The target was an AraC effector-binding domain-containing protein from Bacillota.

Target sequence: MEYRIENLDFDLKIIGKGKVVKTNRAFKTIPTLWSGSKKDGFMQQLIELSWEEPKCTLESLLGVCGKEAAIMDDEFTYFMGVRYDGEVPNDMETFFITHSTWAVFPGIGNAWKRLYTEWVPNSGYELADIPCIECYYPPKHKPRNELWVPIIPK

Starting minibinder: KKVNLSKRTLRQAIRDLKLRFFEFGYLESNIFGDGLTEEELEKKKKEAEEDKKEFAEWIKEQLQ

Structure prediction before any mutation:
Amino acid sequence: MEYRIENLDFDLKIIGKGKVVKTNRAFKTIPTLWSGSKKDGFMQQLIELSWEEPKCTLESLLGVCGKEAAIMDDEFTYFMGVRYDGEVPNDMETFFITHSTWAVFPGIGNAWKRLYTEWVPNSGYELADIPCIECYYPPKHKPRNELWVPIIPK
Amino acid sequence: KKVNLSKRTLRQAIRDLKLRFFEFGYLESNIFGDGLTEEELEKKKKEAEEDKKEFAEWIKEQLQ
């Protein structure tokens, strides 16, 4: 299973919009949120902001599932955003990721399928208590998407 | 088949099954509108359902 390690020695600022979704309907609701963001211009706004500040890390559309879902069994916050260190638009929210270590896997679907069953047991790591980040790149980018999984030493 | 996971990590795996996070990545891979055919989308949906069932069975094995 191919992966790389990324160390973030500083806090990441992610901007966008969080939406509370029902856990048992998230599979239907989340795709609708992304489709709606294409239609109402929000996705384009996020993309343009990501281009304003050249970055070497998380320079794509981000889907973040908050850890609040584990606290509230029936709801959680899904955050659609981009990394952006500039002035936050008045209609957007801010989500911070503290300095952390990440295992980064190309191919989100394959990574989720094998993360717990194959990678974690053989890695020498445990998962940290911060959200995983789904990183979505434009069509010509390789890889097309990545899963960022927070890790700590076992 | 049982693997060596901490109780905390297994709890995270159970949460991810409930929230179906791994299926979101699979379905959301088309968020830029890459133009998958109906047949391609249906195949991806069937694969995700099968992956969910396999993961659920794997979770049961870890709890025994």

All structures and shifts in binding were predicted by computation, and none was checked by measurement.

The first round changed binder leucine 5 to arginine and glutamate 28 to glutamine. Leu5, in the opening loop, lay against target Val120 and Pro121, while Glu28, in helix 2, grazed target Tyr136. Following these changes, the complex was predicted to be far less stable, and the starting design remained the current lead. The variant had no reliable placement on the target. A charge on a nonpolar patch was a plausible cause, although the two changes could not be separated.

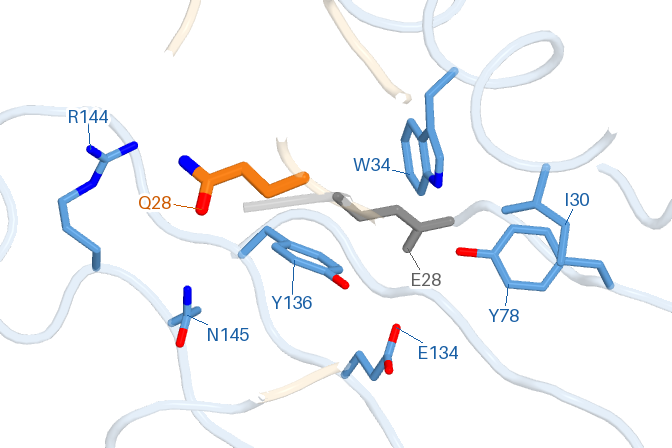
Glutamate 28 to glutamine near target Tyr136, Arg144 and Asn145, with the old side chain gray, the new one orange and target residues blue. Dashes in these pictures mark polar contacts in a single prediction; only those that persist from model to model count as bonds in the text.

Round 2 changed two binder loop residues, serine 6 to leucine and glycine 33 to arginine. They had only brushed target Glu126 and Lys38, respectively. The pair amounted to a large loss for predicted binding and was dropped. No dependable binding geometry emerged. Arginine may have been repelled by the target lysine, or the loop may have needed the backbone freedom of glycine.

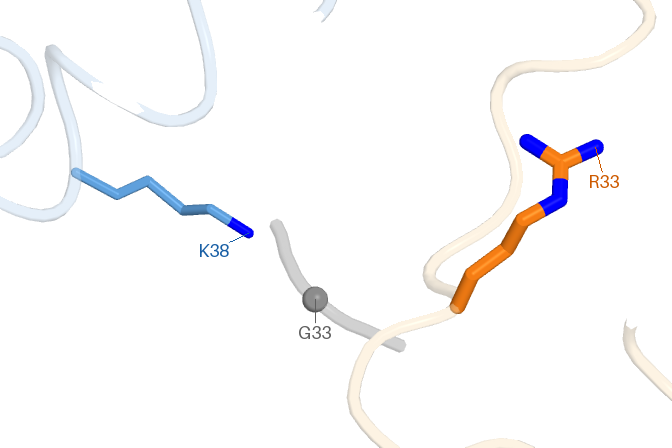
Glycine 33 to arginine, with target Lys38.

Round 3 changed binder serine 6 to glutamine and leucine 27 to alanine. Ser6 skimmed target Glu126, and Leu27, in helix 2, had no consistent partner on the target. The binder bearing these changes was expected to engage far less tightly than the current lead, which stayed in place. Its position was uncertain, and the sparse original contacts did not explain the loss.

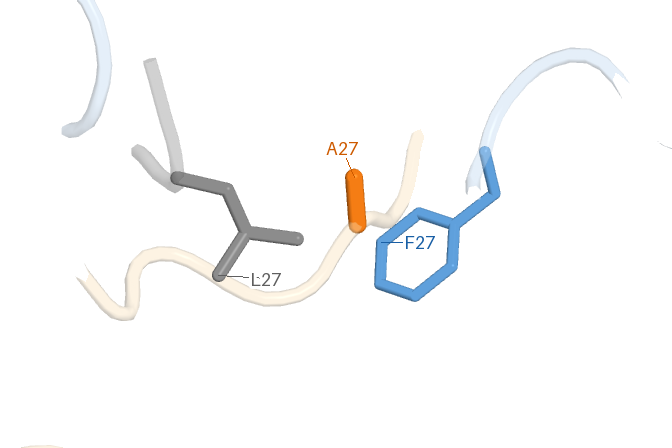
Leucine 27 to alanine, with target Phe27.

Round 4 changed binder asparagine 4 and alanine 13, both to tryptophan. Asn4, in the opening loop, just reached target Pro121, while Ala13, in helix 1, sat against target Tyr116. Under these changes, modelled binding was far worse, and neither was kept. The variant found no clear seat, perhaps because an indole ring could not fit where a methyl group had met the tyrosine.

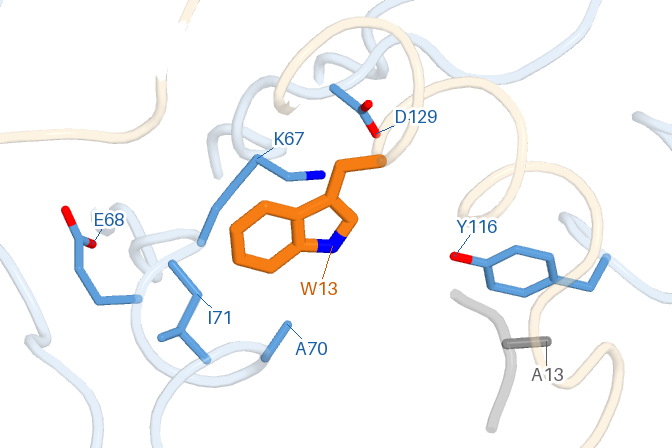
Alanine 13 to tryptophan, with target Ile71, Tyr116 and Asp129.

Round 5 changed alanine 13 to leucine and arginine 15 to tyrosine in binder helix 1, where they rested on target Tyr116 and Ala70, respectively. As for binding, the prediction was a much looser hold, and the starting design stood. No trustworthy contacts could be read. Crowding at position 13 would fit both this round and the previous one, though each included a second change.

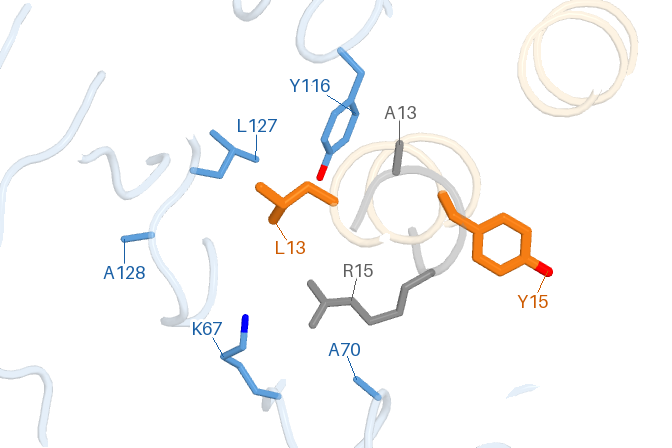
Arginine 15 to tyrosine and alanine 13 to leucine, with target Ala70 and Tyr116.

Round 6 changed binder glutamate 23 to aspartate, in the loop after helix 1, and glutamate 49 to leucine, in helix 3. Neither glutamate made a lasting contact with the target. Following these changes, the computed complex was more stable, and the variant became the current lead.

Asp23 lightly touched target Phe27, while Leu49 still had no regular partner. Elsewhere, binder Arg15 gained contact with target Ile71, binder Leu27 met target Pro31, and binder Ile31 exchanged target Leu61 for Met43. The benefit therefore seemed indirect: shortening one acidic side chain and removing another may have let the binder settle differently.

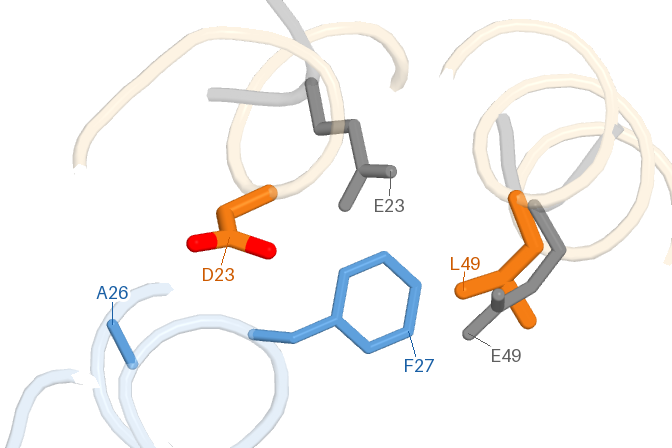
Glutamate 23 to aspartate and glutamate 49 to leucine, with target Ala26 and Phe27.

Round 7 changed binder arginine 20 to proline. This loop arginine lay along target Cys65, Trp112 and Cys132 and hydrogen-bonded to the Cys132 backbone. The change counted as a heavy loss for predicted binding and was discarded. The variant could not be placed with confidence. Proline lacks arginine's reach and hydrogen-bond donors and also restricts the backbone, any of which could have mattered.

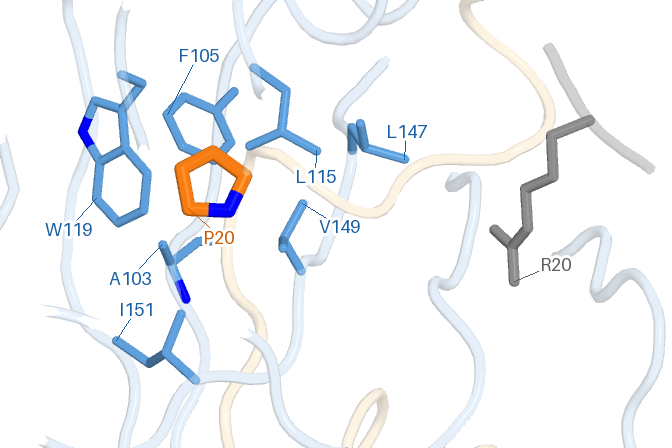
Arginine 20 to proline, with target Phe105, Leu115, Trp119 and Leu147.

Round 8 changed binder arginine 8 and glutamate 28, both to tyrosine. Arg8, in helix 1, formed a salt bridge with target Glu126 and a hydrogen bond to the backbone of target Leu127. Glu28 leaned on target Tyr136 and hydrogen-bonded to target Asn145. The binder bearing both tyrosines was predicted to engage about as tightly as the current lead, which was retained.

Tyr8 lay against target Leu127 and hydrogen-bonded to target Asp129, whereas Tyr28 scarcely reached target Asn145. Packing elsewhere was both gained and lost, so the new interactions apparently about repaid the old ones.

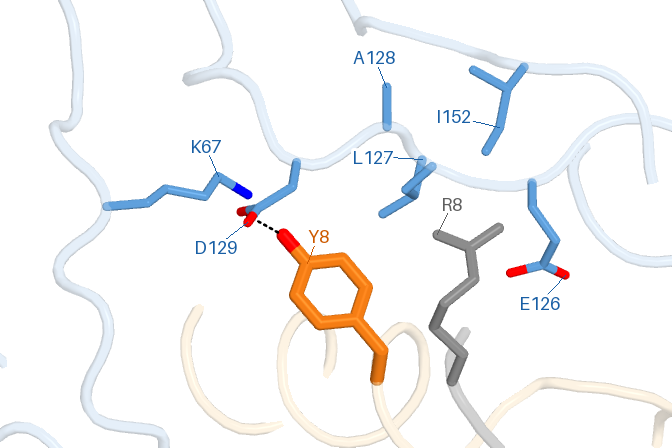
Arginine 8 to tyrosine, with target Glu126, Leu127 and Asp129.

Round 9 changed asparagine 30 to leucine in binder helix 2, where it had glancing contacts with target Pro31, Ser35 and Lys38. Under this change, computed binding was essentially unaffected, and asparagine stayed. Leu30 fitted against target Pro31 and Ser35, and its backbone hydrogen-bonded to target Lys38. However, binder Arg15 and Arg20 lost their packing against target Ile71 and Cys65, respectively, possibly cancelling the local gain.

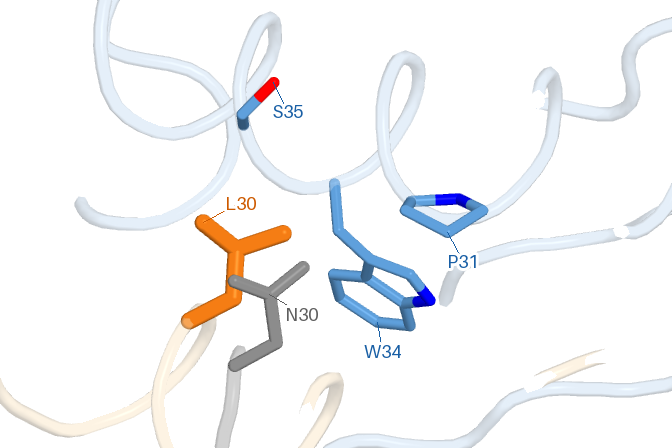
Asparagine 30 to leucine, with target Pro31, Trp34 and Ser35.

Round 10 changed binder leucine 19 to isoleucine and phenylalanine 32 to glutamine. Leu19, in helix 1, touched target Ile71 and Phe76. Phe32, in helix 2, covered target Leu61 and the stretch from Tyr136 to Pro139. For this pair, the prediction was tighter binding, and both changes entered the current lead.

Ile19 kept only the contact with target Phe76. Gln32 rested against target Tyr136 and Arg144 and hydrogen-bonded to target Asn145 and the backbones of Tyr137 and Arg144. An amide can satisfy polar groups that a phenyl ring merely covers, which may explain the gain, although Ile19 could also have contributed.

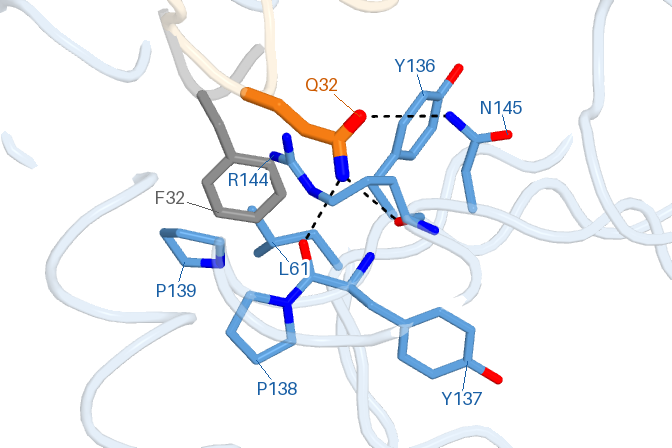
Phenylalanine 32 to glutamine, with target Tyr136, Tyr137, Arg144 and Asn145.

Round 11 changed binder phenylalanine 21 to leucine and glutamine 32 to methionine. Phe21, in the loop, grazed target Trp112, and Gln32 held the hydrogen bonds just described. Following these changes, the modelled complex was less stable, and the current lead stood. Leu21 nestled against target Trp112, while Met32 lay over target Tyr137, Pro138 and Pro139 without hydrogen bonds. Methionine thus resembled the earlier phenylalanine, again suggesting, without isolating, a preference for polar bonding at position 32.

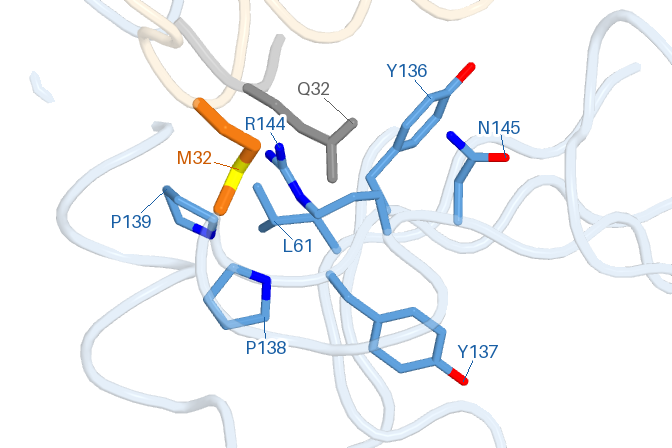
Glutamine 32 to methionine, with target Tyr137, Pro138, Pro139 and Arg144.

Round 12 changed binder serine 6 to asparagine and lysine 52 to phenylalanine. Ser6 still skimmed target Glu126, and Lys52, in helix 3, had no stable target contact. The result read as a large loss for predicted binding, so neither was adopted. The binder's placement was unresolved, and the contacts offered no explanation. Each replacement of Ser6 had fared badly, hinting at a role in shaping the start of helix 1, but none was made alone.

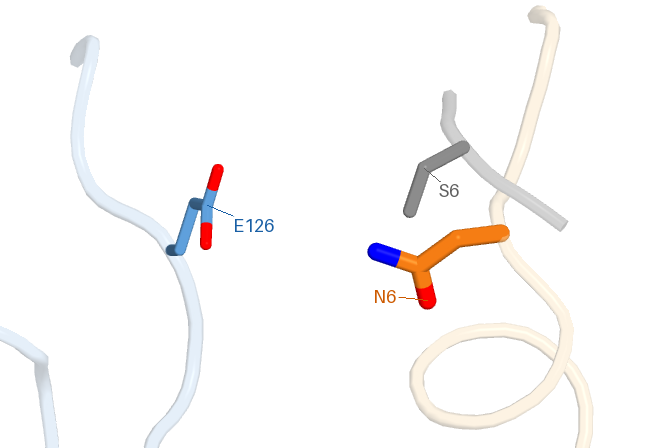
Serine 6 to asparagine, with target Glu126.

Round 13 changed binder arginine 20 to asparagine and phenylalanine 21 to glycine. Arg20 lay against target Cys65 and Trp112, and Phe21 brushed the same tryptophan. The binder bearing these changes was expected to hold far less tightly than the current lead and was set aside. No convincing bound arrangement appeared. Shrinking two adjacent side chains probably uncovered target Trp112, and glycine may have loosened the loop.

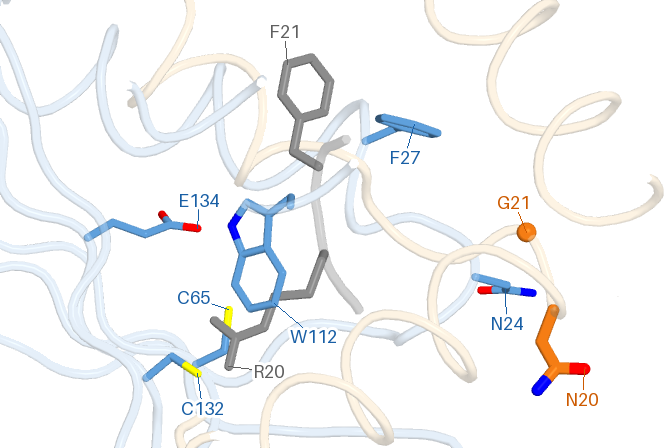
Arginine 20 to asparagine and phenylalanine 21 to glycine, with target Cys65, Trp112 and Glu134.

Round 14 changed binder alanine 13 to leucine and phenylalanine 55 to tryptophan. Both bordered target Tyr116, and Phe55, in helix 3, also met target Thr117. Under these changes, predicted binding was much worse, and the current lead was kept. With no reliable geometry to inspect, overfilling around target Tyr116 was a reasonable guess, consistent with every enlargement of Ala13.

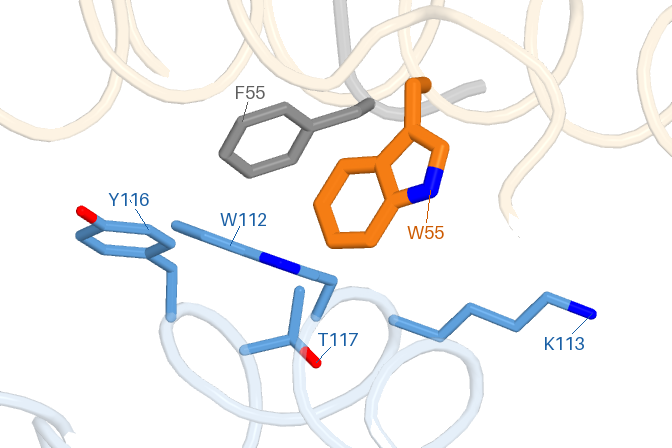
Phenylalanine 55 to tryptophan, with target Trp112, Lys113, Tyr116 and Thr117.

Round 15 changed binder arginine 20 to proline and tryptophan 58 to phenylalanine. Arg20 contacted target Cys65 and Trp112, while Trp58, in helix 3, covered target Tyr116 and Thr117. As for this combination, computed binding was far looser, and it was dropped. The variant had no well-defined position. Proline alone had sufficed for such a loss in round 7, so little could be learned about position 58.

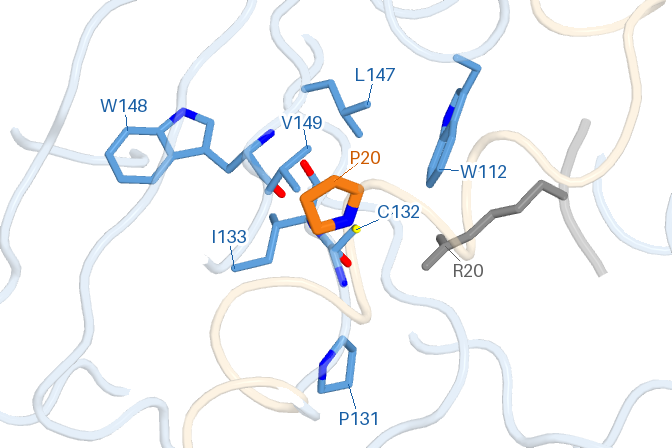
Arginine 20 to proline, with target Trp112, Pro131 and Cys132.

Round 16 changed binder phenylalanine 22 to tyrosine. This loop residue had made only marginal contact with target Phe27. Following the change, the complex was predicted to be far more stable, and the variant became the current lead.

Tyr22 settled among target Ala26, Ile30, Pro31 and Glu134 and hydrogen-bonded to that glutamate. Binder Asp23 gained packing and a backbone-to-backbone hydrogen bond with target Phe27, and binder Tyr26 hydrogen-bonded to target Ser35. A few contacts lapsed, including the bond from binder Gln32 to target Asn145. Since the only addition was a hydroxyl group, its bond to the carboxylate probably anchored the ring and drew the neighboring loop into place.

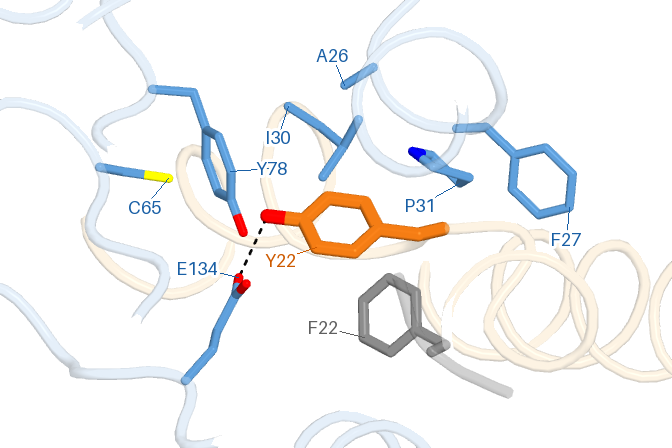
Phenylalanine 22 to tyrosine, with target Ala26, Phe27, Ile30, Pro31 and Glu134.

Round 17 changed binder arginine 20 to leucine. Arg20 now formed a salt bridge with target Glu134, besides touching target Cys65 and Trp112 and hydrogen-bonding to the backbone of target Cys132. The change proved a large loss for modelled binding, and arginine stayed. Leu20 preserved both packing contacts but neither polar interaction, and binder Asp16 lost its packing against target Trp112. Nonpolar contact alone seemed insufficient here, a reading that also fitted proline and asparagine, which likewise lack arginine's charge and reach.

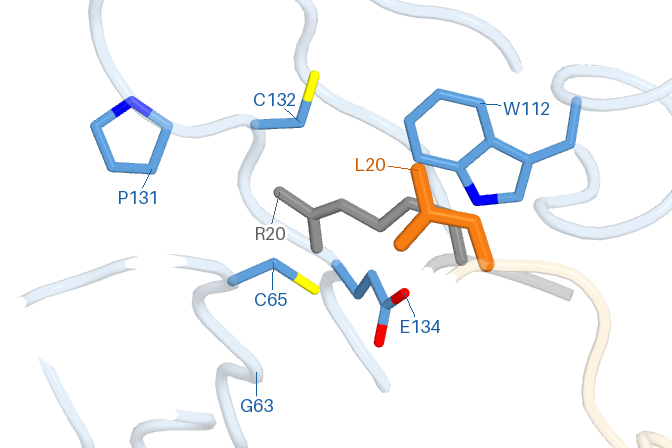
Arginine 20 to leucine, with target Cys65, Trp112, Cys132 and Glu134.

Round 18 changed binder phenylalanine 21 to tyrosine and phenylalanine 55 to valine. Phe21 rested on target Trp112, and Phe55 on target Tyr116 and Thr117. The binder bearing these changes was predicted to engage far less tightly than the current lead and was not kept. Its contacts could not be assigned reliably. Valine may have left a gap or weakened helix 3, or the new hydroxyl may have lacked a partner.

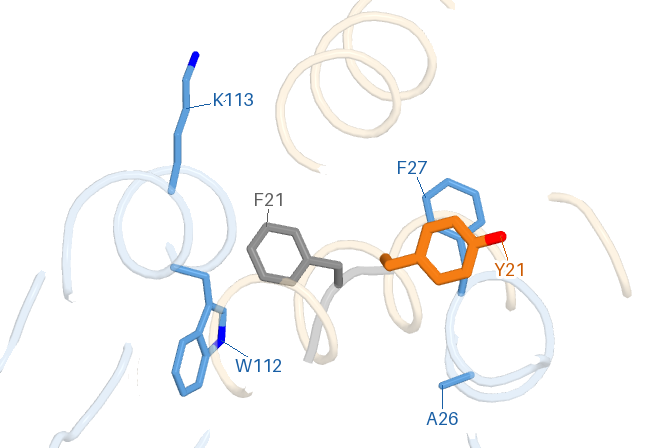
Phenylalanine 21 to tyrosine, with target Phe27, Trp112 and Lys113.

The best design overall came from round 16 and was predicted to bind far better than the start. It carried leucine 19 to isoleucine, phenylalanine 22 to tyrosine, glutamate 23 to aspartate, phenylalanine 32 to glutamine and glutamate 49 to leucine.

Final sequence: KKVNLSKRTLRQAIRDLKIRFYDFGYLESNIQGDGLTEEELEKKKKEALEDKKEFAEWIKEQLQ

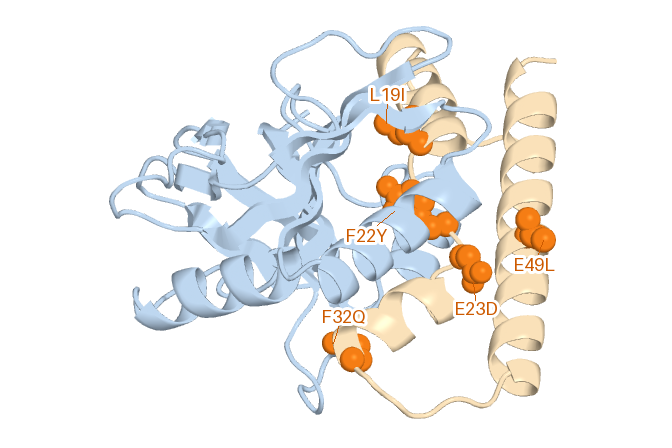
The final complex, with the target pale blue, the binder pale orange and the side chains that differ from the start as orange spheres.

Above all, the predictions favored a binder loop that combined packing with polar bonds to target Glu134, through arginine at position 20 and tyrosine at 22. Single changes supported both choices. Paired changes gave weaker support to glutamine at 32, bonding to the backbones of target Tyr137 and Arg144, and to isoleucine at 19, against target Cys65 and Phe76. The same held for aspartate at 23 and leucine at 49, which both ended up against target Phe27.

The favored design also surrounded target Tyr116 with the binder's small Ala13, hydrogen-bonding Asp16 and aromatic Phe55 and Trp58. It kept binder Leu5 on target Val120 and Pro121, binder Phe21 on target Trp112, and binder Leu27 and Ile31 on target Trp34 and Tyr136. Binder positions 8, 28 and 30 tolerated the replacements tried, without predicted benefit. The predictions argued most clearly against replacing binder Arg20 and, more tentatively, against enlarging Ala13, charging position 5, altering Ser6 or Phe55, or putting a nonpolar side chain at 32.